Scientist: A loop proline, set among histidines, marks this site on the CRISPR-associated protein Csx3 from Sulfurimonadaceae.

The target is: MIIFTSTKSILNSILITFEIEGGITDPEEVFSTPLPDVPQNMGVILSGRGPIWLYARLVHHFHPARWVAIHDPRIGYIVVQSHVKERHEGEILEGVI

The starting minibinder, of 86 residues, is: SRYEKLKALYDVLQDLAEEYKDDPEKSYIYNYAMYMMPYVQYYIDNGEKVEISEWQVRAILEYIEEEVGKDVDYLYELFFGDDDDQ

In silico complex, binder last:
């Protein structure tokens, strides 16, 4: 089972954290799991341990958001998509504070 | 209809792509339109299996309104107006 939690984060964004119970999932489980809605006009930050294709699905799903970043614990929040001038792909945002 | 609503959304994105395809200063608008056309097409093609969410529609319309400055009131009315039949 995949559990999503959402909390407000930096730079007018929603941090969406996911946890895969048991550490293993498959496409049938993921695509049957409702994805969280986010407020309009906000960035989205994705965080959690999971397979590459799960991240690809999440980034694709949240494509309408103002920007999307992925949390890499070793680097920070890496912007992978932006539809606004103030954020650019490859930009690293601070994950704390 | 659901198809007609989604087609209208697709068409405005297509119009943006044509309007901005040769505008180097606003290439991000062209890119948005080109990214979102297939995104919307997915819901057109899979309408019996998946539903586009209210958030997804509003995010697209707000982008067009705020970043492009284009009037999209007719789309807001089409998707969220009194289509519920009182």
């Amino acid at each position: 089972m995949i559990i999503f939690t959402s909390t407000k984060s930096i730079l007018n964004s929603i941090l969406i954290t996911f946890e895969i119970e048991g550490g293993i999932t498959d496409p049938e489980e993921v695509f049957s799991t409702p994805l969280p809605d986010v407020p309009q006009n906000m960035g989205v930050i994705l965080s959690g341990r999971g397979p590459i294709w799960l991240y690809a699905r999440l980034v694709h799903h949240f494509h309408p958001a103002r920007w999307v970043a992925i949390h890499d614990p070793r680097i920070g929040y890496i912007v992978v998509q932006s539809h606004v001038k103030e954020r650019h792909e490859g930009e690293i945002l601070e994950g704390v504070i | 209809s659901r198809y007609e609503k989604l087609k209208a959304l697709y068409d405005v994105l297509q119009d943006l792509a044509e309007e901005y395809k040769d505008d180097p200063e606003k290439s991000y608008i062209y890119n948005y339109a080109m990214y979102m056309m297939p995104y919307v097409q997915y819901y057109i093609d899979n309408g019996e299996k998946v539903e586009i969410s209210e958030w997804q529609v509003r995010a697209i319309l707000e982008y067009i309104e705020e970043e492009v400055g284009k009037d999209v009131d007719y789309l807001y009315e089409l998707f969220f107006g009194d289509d519920d039949d009182q």

How do they meet?

Colleague: Every structure and outcome here is a prediction, with no measured affinity behind it. That proline, target Pro64, lies against Met36 and Tyr39 from binder helix 2 and Trp55 and Ala59 from helix 3. Further along helix 3, Glu66 and Glu67 form salt bridges with target Arg66.

Scientist: What do Tyr28Trp, Ser53Ala and Trp55Tyr do to the binder?

Colleague: Computed binding goes down, and no reliable pose emerges. Binder Trp55 normally touches target Asp37, Val38, Phe62, Pro64 and Ala65, and hydrogen-bonds to the Val38 backbone. Tyrosine may fill that space poorly, though the other mutations could contribute.

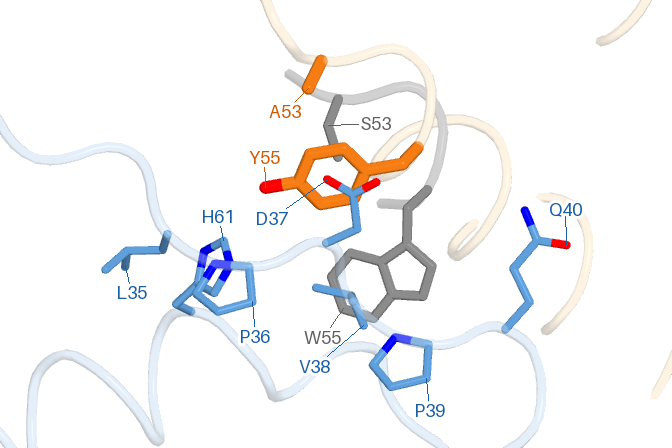
Trp55Tyr and Ser53Ala near target Asp37 and Val38, with old side chains gray, new ones orange and target residues blue. Each close-up shows one of several predicted models, with close polar atoms joined by dashes; a bond that most other predictions lack is treated as absent in the text.

Scientist: And Tyr35His, Met36Phe and Tyr39Lys, in helix 2?

Colleague: They are predicted to be deleterious. The original trio covers target His63, with binder Tyr39 also reaching target His60 and Pro64. The mutant cannot be placed with confidence, perhaps because that largely nonpolar cover is reshaped.

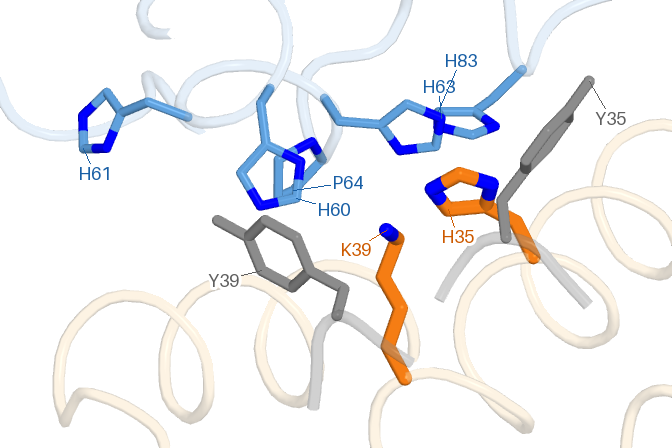
Tyr39Lys and Tyr35His beside target His60, His63 and Pro64.

Scientist: What about Tyr28Gln, Ser53Ala and Ala59Asn?

Colleague: This mutant is less likely to bind, by the model, and its pose is uncertain. Binder Tyr28 ordinarily rests on target Lys85, and Ala59 on target Pro64, where a larger, polar asparagine may not fit.

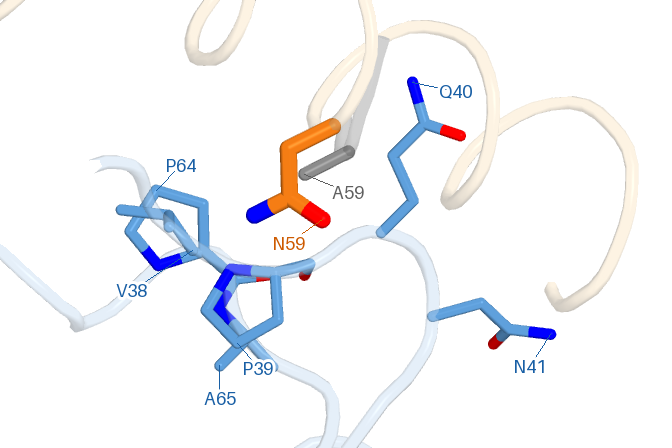
Ala59Asn near target Gln40, Pro64 and Ala65.

Scientist: Ser53Lys with Glu66Tyr?

Colleague: The pair is expected to reduce affinity, with no dependable pose. Binder Ser53, in a loop, has no steady target contact, so the likelier cost is losing the carboxylate that links Glu66 to target Asn41 and Arg66.

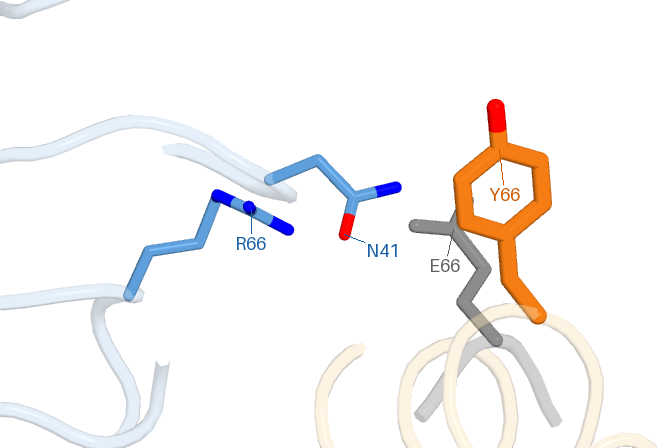
Glu66Tyr beside target Asn41 and Arg66.

Scientist: How do Tyr35Leu, Glu66Gln and Glu67Leu fare?

Colleague: They are predicted to destabilize the complex, so the starting sequence remains the working design. The pose is unresolved, but neither glutamine nor leucine can form a salt bridge with target Arg66, which may explain the loss.

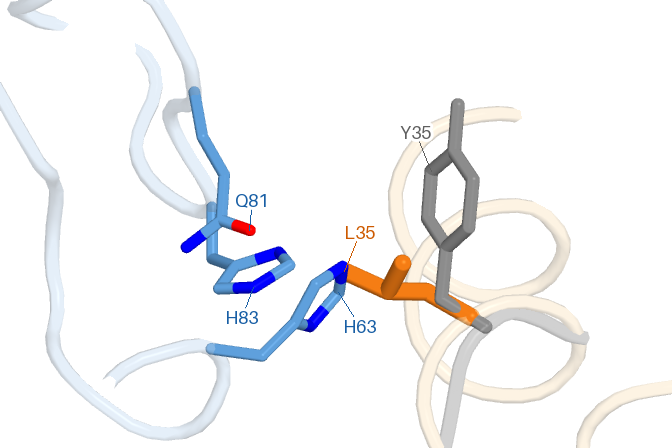
Tyr35Leu, overlaid on the earlier pose, near target His63 and His83.

Scientist: What happens with Val12Leu and Glu62Ser?

Colleague: Computed binding goes up, and this becomes the working design. Binder position 12, in helix 1, makes no steady contact either way, and Ser62 touches target Gln40 as the glutamate does. Binder Tyr32 and Ile60 now reach target Pro64, and Gln56 reaches target His61. That suggests closer seating, though neither mutation can be credited alone.

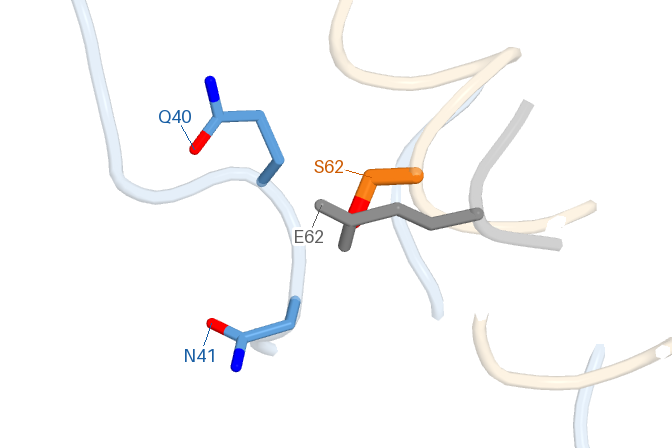
Glu62Ser beside target Gln40 and Asn41.

Scientist: From there, Met36Lys and Gly47Pro?

Colleague: Computed binding drops sharply, leaving no trustworthy pose. Lysine may bury a charge where binder Met36 meets target His63 and Pro64, or proline may strain the binder's loop.

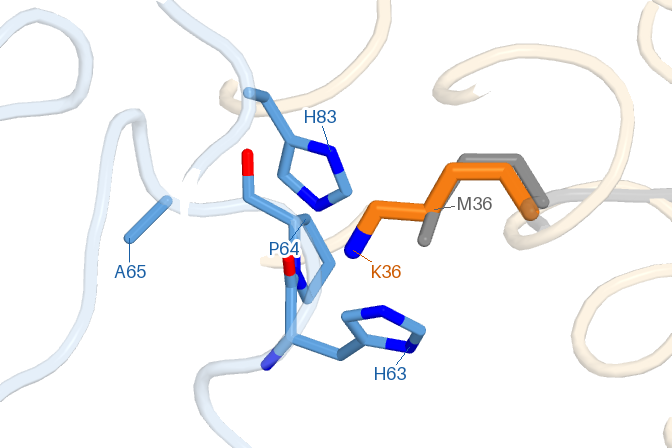
Met36Lys, overlaid on the earlier pose, near target His63 and Pro64.

Scientist: And Tyr35Leu with Arg58Gln?

Colleague: They are predicted to be neutral and are not kept. Binder Leu35 holds on to target His63 but loses His83, while binder Gln58 stays against target Gln40 and adds a hydrogen bond. The effects may be small or may cancel.

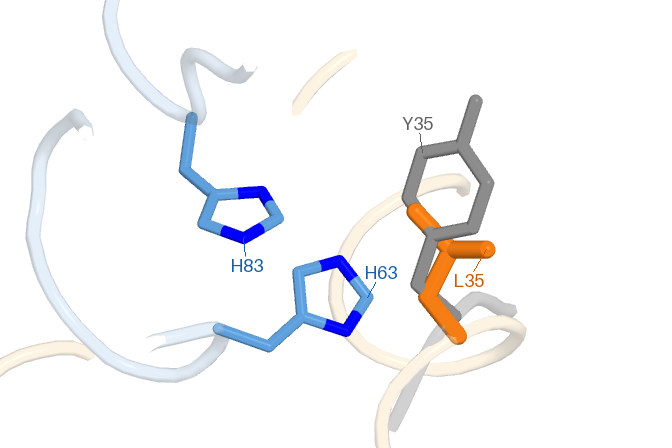
Tyr35Leu beside target His63 and His83.

Scientist: What about Met36Leu and Ser53Tyr?

Colleague: They are expected to reduce affinity greatly, and the binder's placement becomes unclear. Branched leucine may fit target His63 and Pro64 less well than flexible methionine, but the bulky tyrosine in the binder's loop could also be responsible.

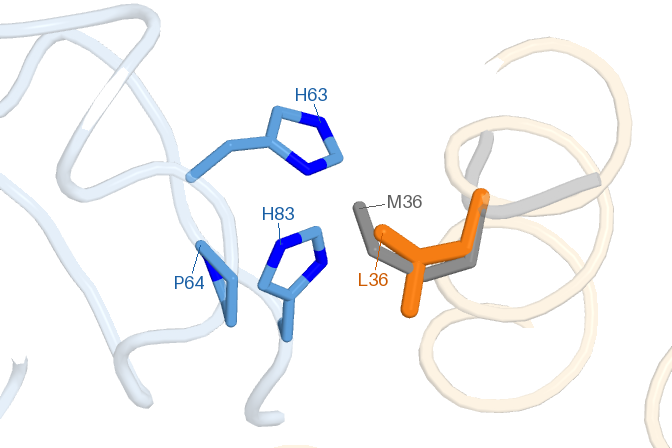
Met36Leu near target His63, Pro64 and His83.

Scientist: Ala59Ile together with Glu66Arg?

Colleague: The mutant is far less likely to bind, by the model, and has no convincing pose. Isoleucine may crowd target Pro64. Binder Glu66 only grazes target Asn41 in the working design, but an arginine there could be repelled by target Arg66.

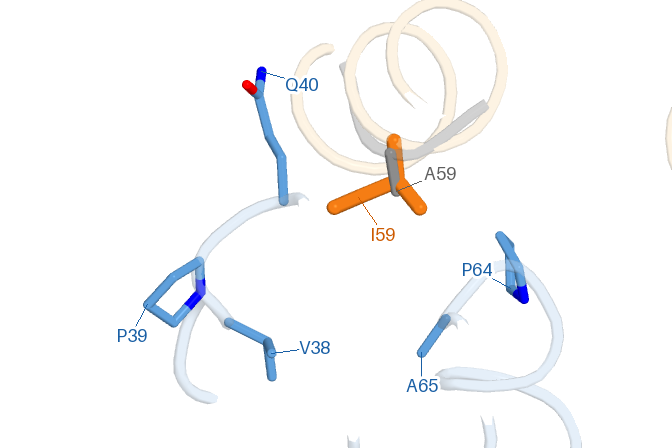
Ala59Ile near target Val38, Gln40 and Pro64.

Scientist: How about Tyr28Trp, Gln56Ile and Ala59Gly?

Colleague: These are predicted to be strongly deleterious. The original residues touch target Lys85, His61 and Pro64, respectively. Glycine removes a packing methyl group and may loosen helix 3, but without a reliable pose the cause stays open.

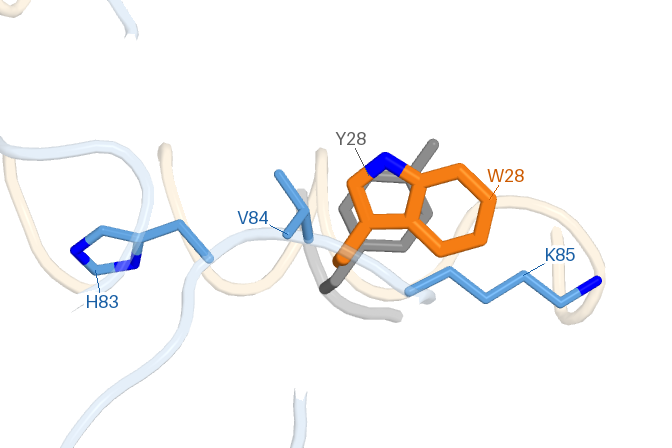
Tyr28Trp beside target His83, Val84 and Lys85.

Scientist: And Tyr28Asp, Tyr39Phe and Tyr63Phe?

Colleague: They are expected to enhance affinity greatly, and all enter the working design. Binder Asp28 lies against target Val84 and Lys85 and hydrogen-bonds to the Lys85 backbone, despite the like charge of target Glu86 nearby. Binder Phe39 keeps its packing but loses its bond to the target His61 backbone. Binder Phe63 gives up both bonding and packing with target His83 and rests on Arg66. Hydrogen bonds also appear from binder Gln56 to the target His61 backbone and from binder Glu67 to target Asn41. The gain belongs to the set.

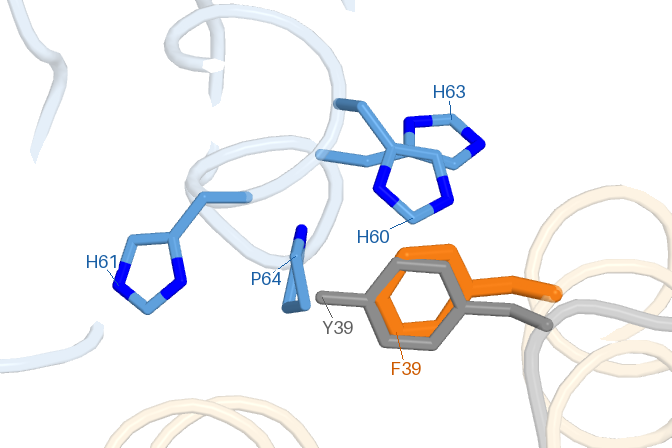
Tyr39Phe beside target His60, His61, His63 and Pro64.

Scientist: What do Tyr35Asp, Trp55Phe and Arg58Lys do?

Colleague: Computed binding falls. Binder position 35 trades packing on target His83 for a hydrogen bond to His63, and binder Lys58 still touches target Gln40. Phe55, smaller than tryptophan and lacking its NH, loses the bond to the target Val38 backbone and contact with Asp37, Pro64 and Ala65, plausibly the main cost.

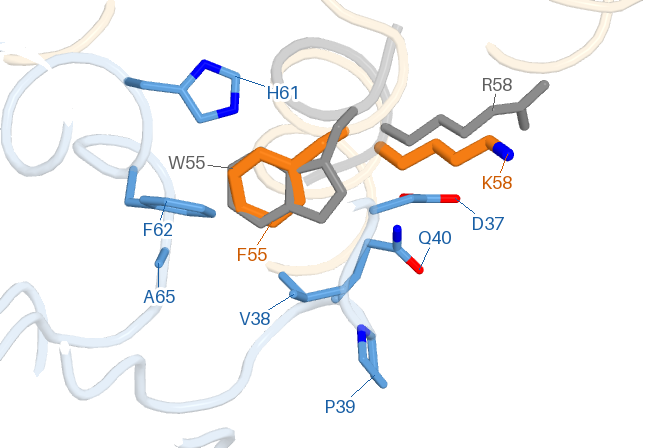
Trp55Phe and Arg58Lys near target Val38, Gln40 and Phe62.

Scientist: Phe39Gly with Ser62Asn?

Colleague: That pair is predicted to destabilize the complex. Binder Asn62 still meets target Gln40, but Gly39 leaves target His60, His63 and Pro64, and binder Gln56 lets go of target His61. Contacts gained elsewhere apparently do not make up for the missing ring.

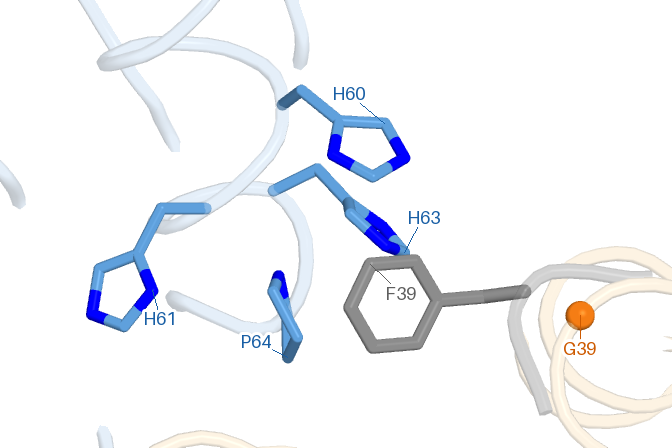
Phe39Gly near target His60, His63 and Pro64.

Scientist: What about Asp28Thr and Gln56Ser?

Colleague: Computed binding goes down steeply. Binder Thr28 keeps the packing but not the bond to the target Lys85 backbone, and the short Ser56 only brushes target His61 and Pro64. Binder Glu67 also loses its bond to target Asn41, so missing hydrogen bonds are a likely cause.

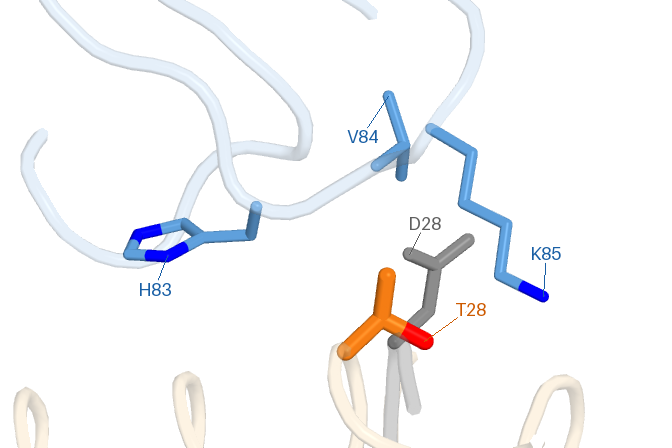
Asp28Thr beside target Val84 and Lys85.

Scientist: And Tyr32Glu, Met36Arg and Gln56Pro?

Colleague: A large reduction in affinity is expected, with no credible pose. All three original residues contact target Pro64, binder Tyr32 through a hydrogen bond to its backbone. Charges may suit that patch poorly, and proline cannot replace glutamine's side-chain bonds to target His61.

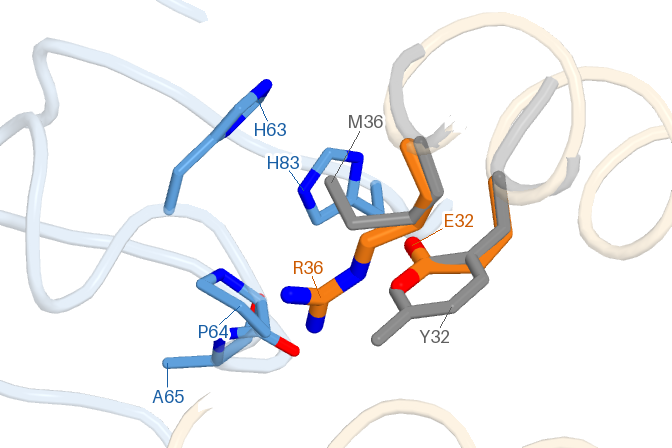
Met36Arg and Tyr32Glu, overlaid on the earlier pose, near target Pro64 and His83.

Scientist: How do Tyr32His and Ala59Trp fare?

Colleague: By the model, this mutant is much less likely to bind. Binder Trp59 spreads from target Pro64 to Val38, Pro39, Gln40, Val44 and Ala65, but binder Trp55 loses Ala65, and binder His32 bonds to target His83 instead of the Pro64 backbone. The added bulk may disturb better interactions than it supplies.

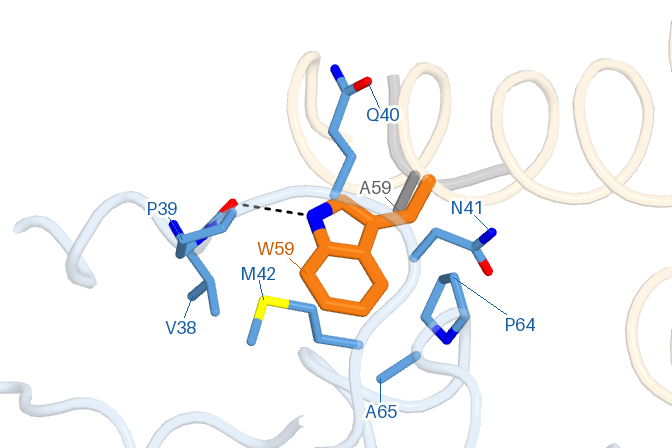
Ala59Trp among target Val38, Gln40, Pro64 and Ala65.

Scientist: Asp28Asn with Glu66Asp?

Colleague: They are predicted to be deleterious. Binder Asn28 bonds to the backbone of target His83 instead of Lys85, and the shorter Asp66 scarcely reaches target Asn41, which also loses its bond to binder Glu67. Even conservative mutations seem able to upset this geometry.

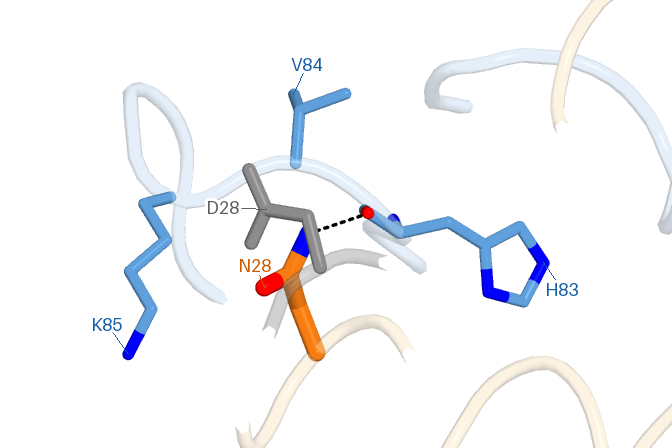
Asp28Asn beside target His83, Val84 and Lys85.

Scientist: What happens with Tyr43Trp and Arg58Lys?

Colleague: They are predicted to stabilize the complex and are kept. The local contacts do not explain why: binder position 43 goes from grazing target His60 to no steady contact, and Lys58 touches target Gln40 as arginine does. Elsewhere, binder Tyr35, Met36 and Trp55 gain target Gln81, His83 and Gln40, respectively, while binder Phe39 and Trp55 leave target Pro64 and binder Gln56 loses a bond to target His61.

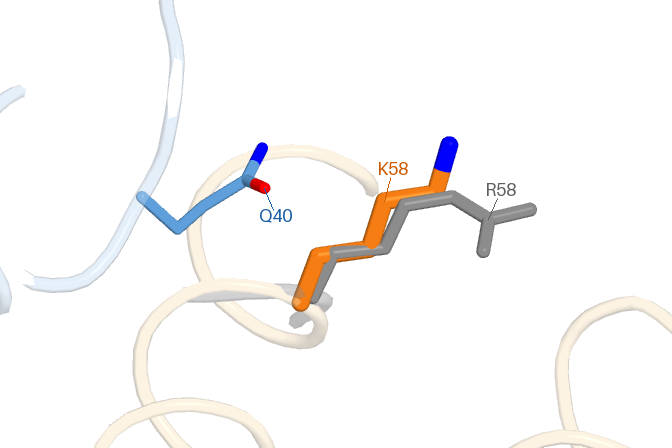
Arg58Lys beside target Gln40.

Scientist: Which design is best overall?

Colleague: This one, with computed binding far above the start. It carries Val12Leu, Tyr28Asp, Tyr39Phe, Tyr43Trp, Arg58Lys, Glu62Ser and Tyr63Phe, and its interface is predicted with confidence.

Its sequence is: SRYEKLKALYDLLQDLAEEYKDDPEKSDIYNYAMYMMPFVQYWIDNGEKVEISEWQVKAILSFIEEEVGKDVDYLYELFFGDDDDQ

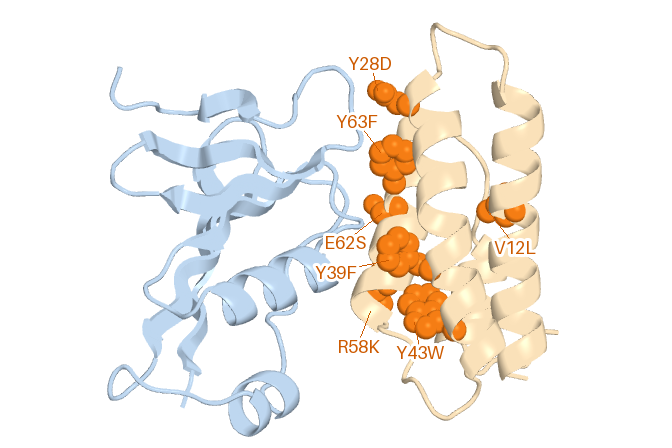
The final complex, with the target pale blue, the binder pale orange and side chains that differ from the start as orange spheres.

Scientist: So what does this target want from a binder?

Colleague: The mutations come in groups, so preferences at single positions are inferences. Around target His63 and Pro64, the predictions favor an uncharged binder surface of Tyr32, flexible Met36, an aromatic ring at 39 and small Ala59. Beside it, binder Trp55 supplies both a broad ring and a hydrogen bond to the target Val38 backbone.

They also favor polar binder side chains with suitable reach: Asp28 for the target Lys85 backbone, Gln56 for the target His60 and His61 backbone, and Glu66 and Glu67 for target Asn41 and Arg66. Binder positions 35 and 58 look more tolerant, and serine at 62 and phenylalanine at 63 are accommodated. The predictions argue against charge or branching at 36, anything bulkier than alanine at 59, a smaller ring at 55, removing the ring at 39, and shortening or neutralizing the glutamates at 66 and 67.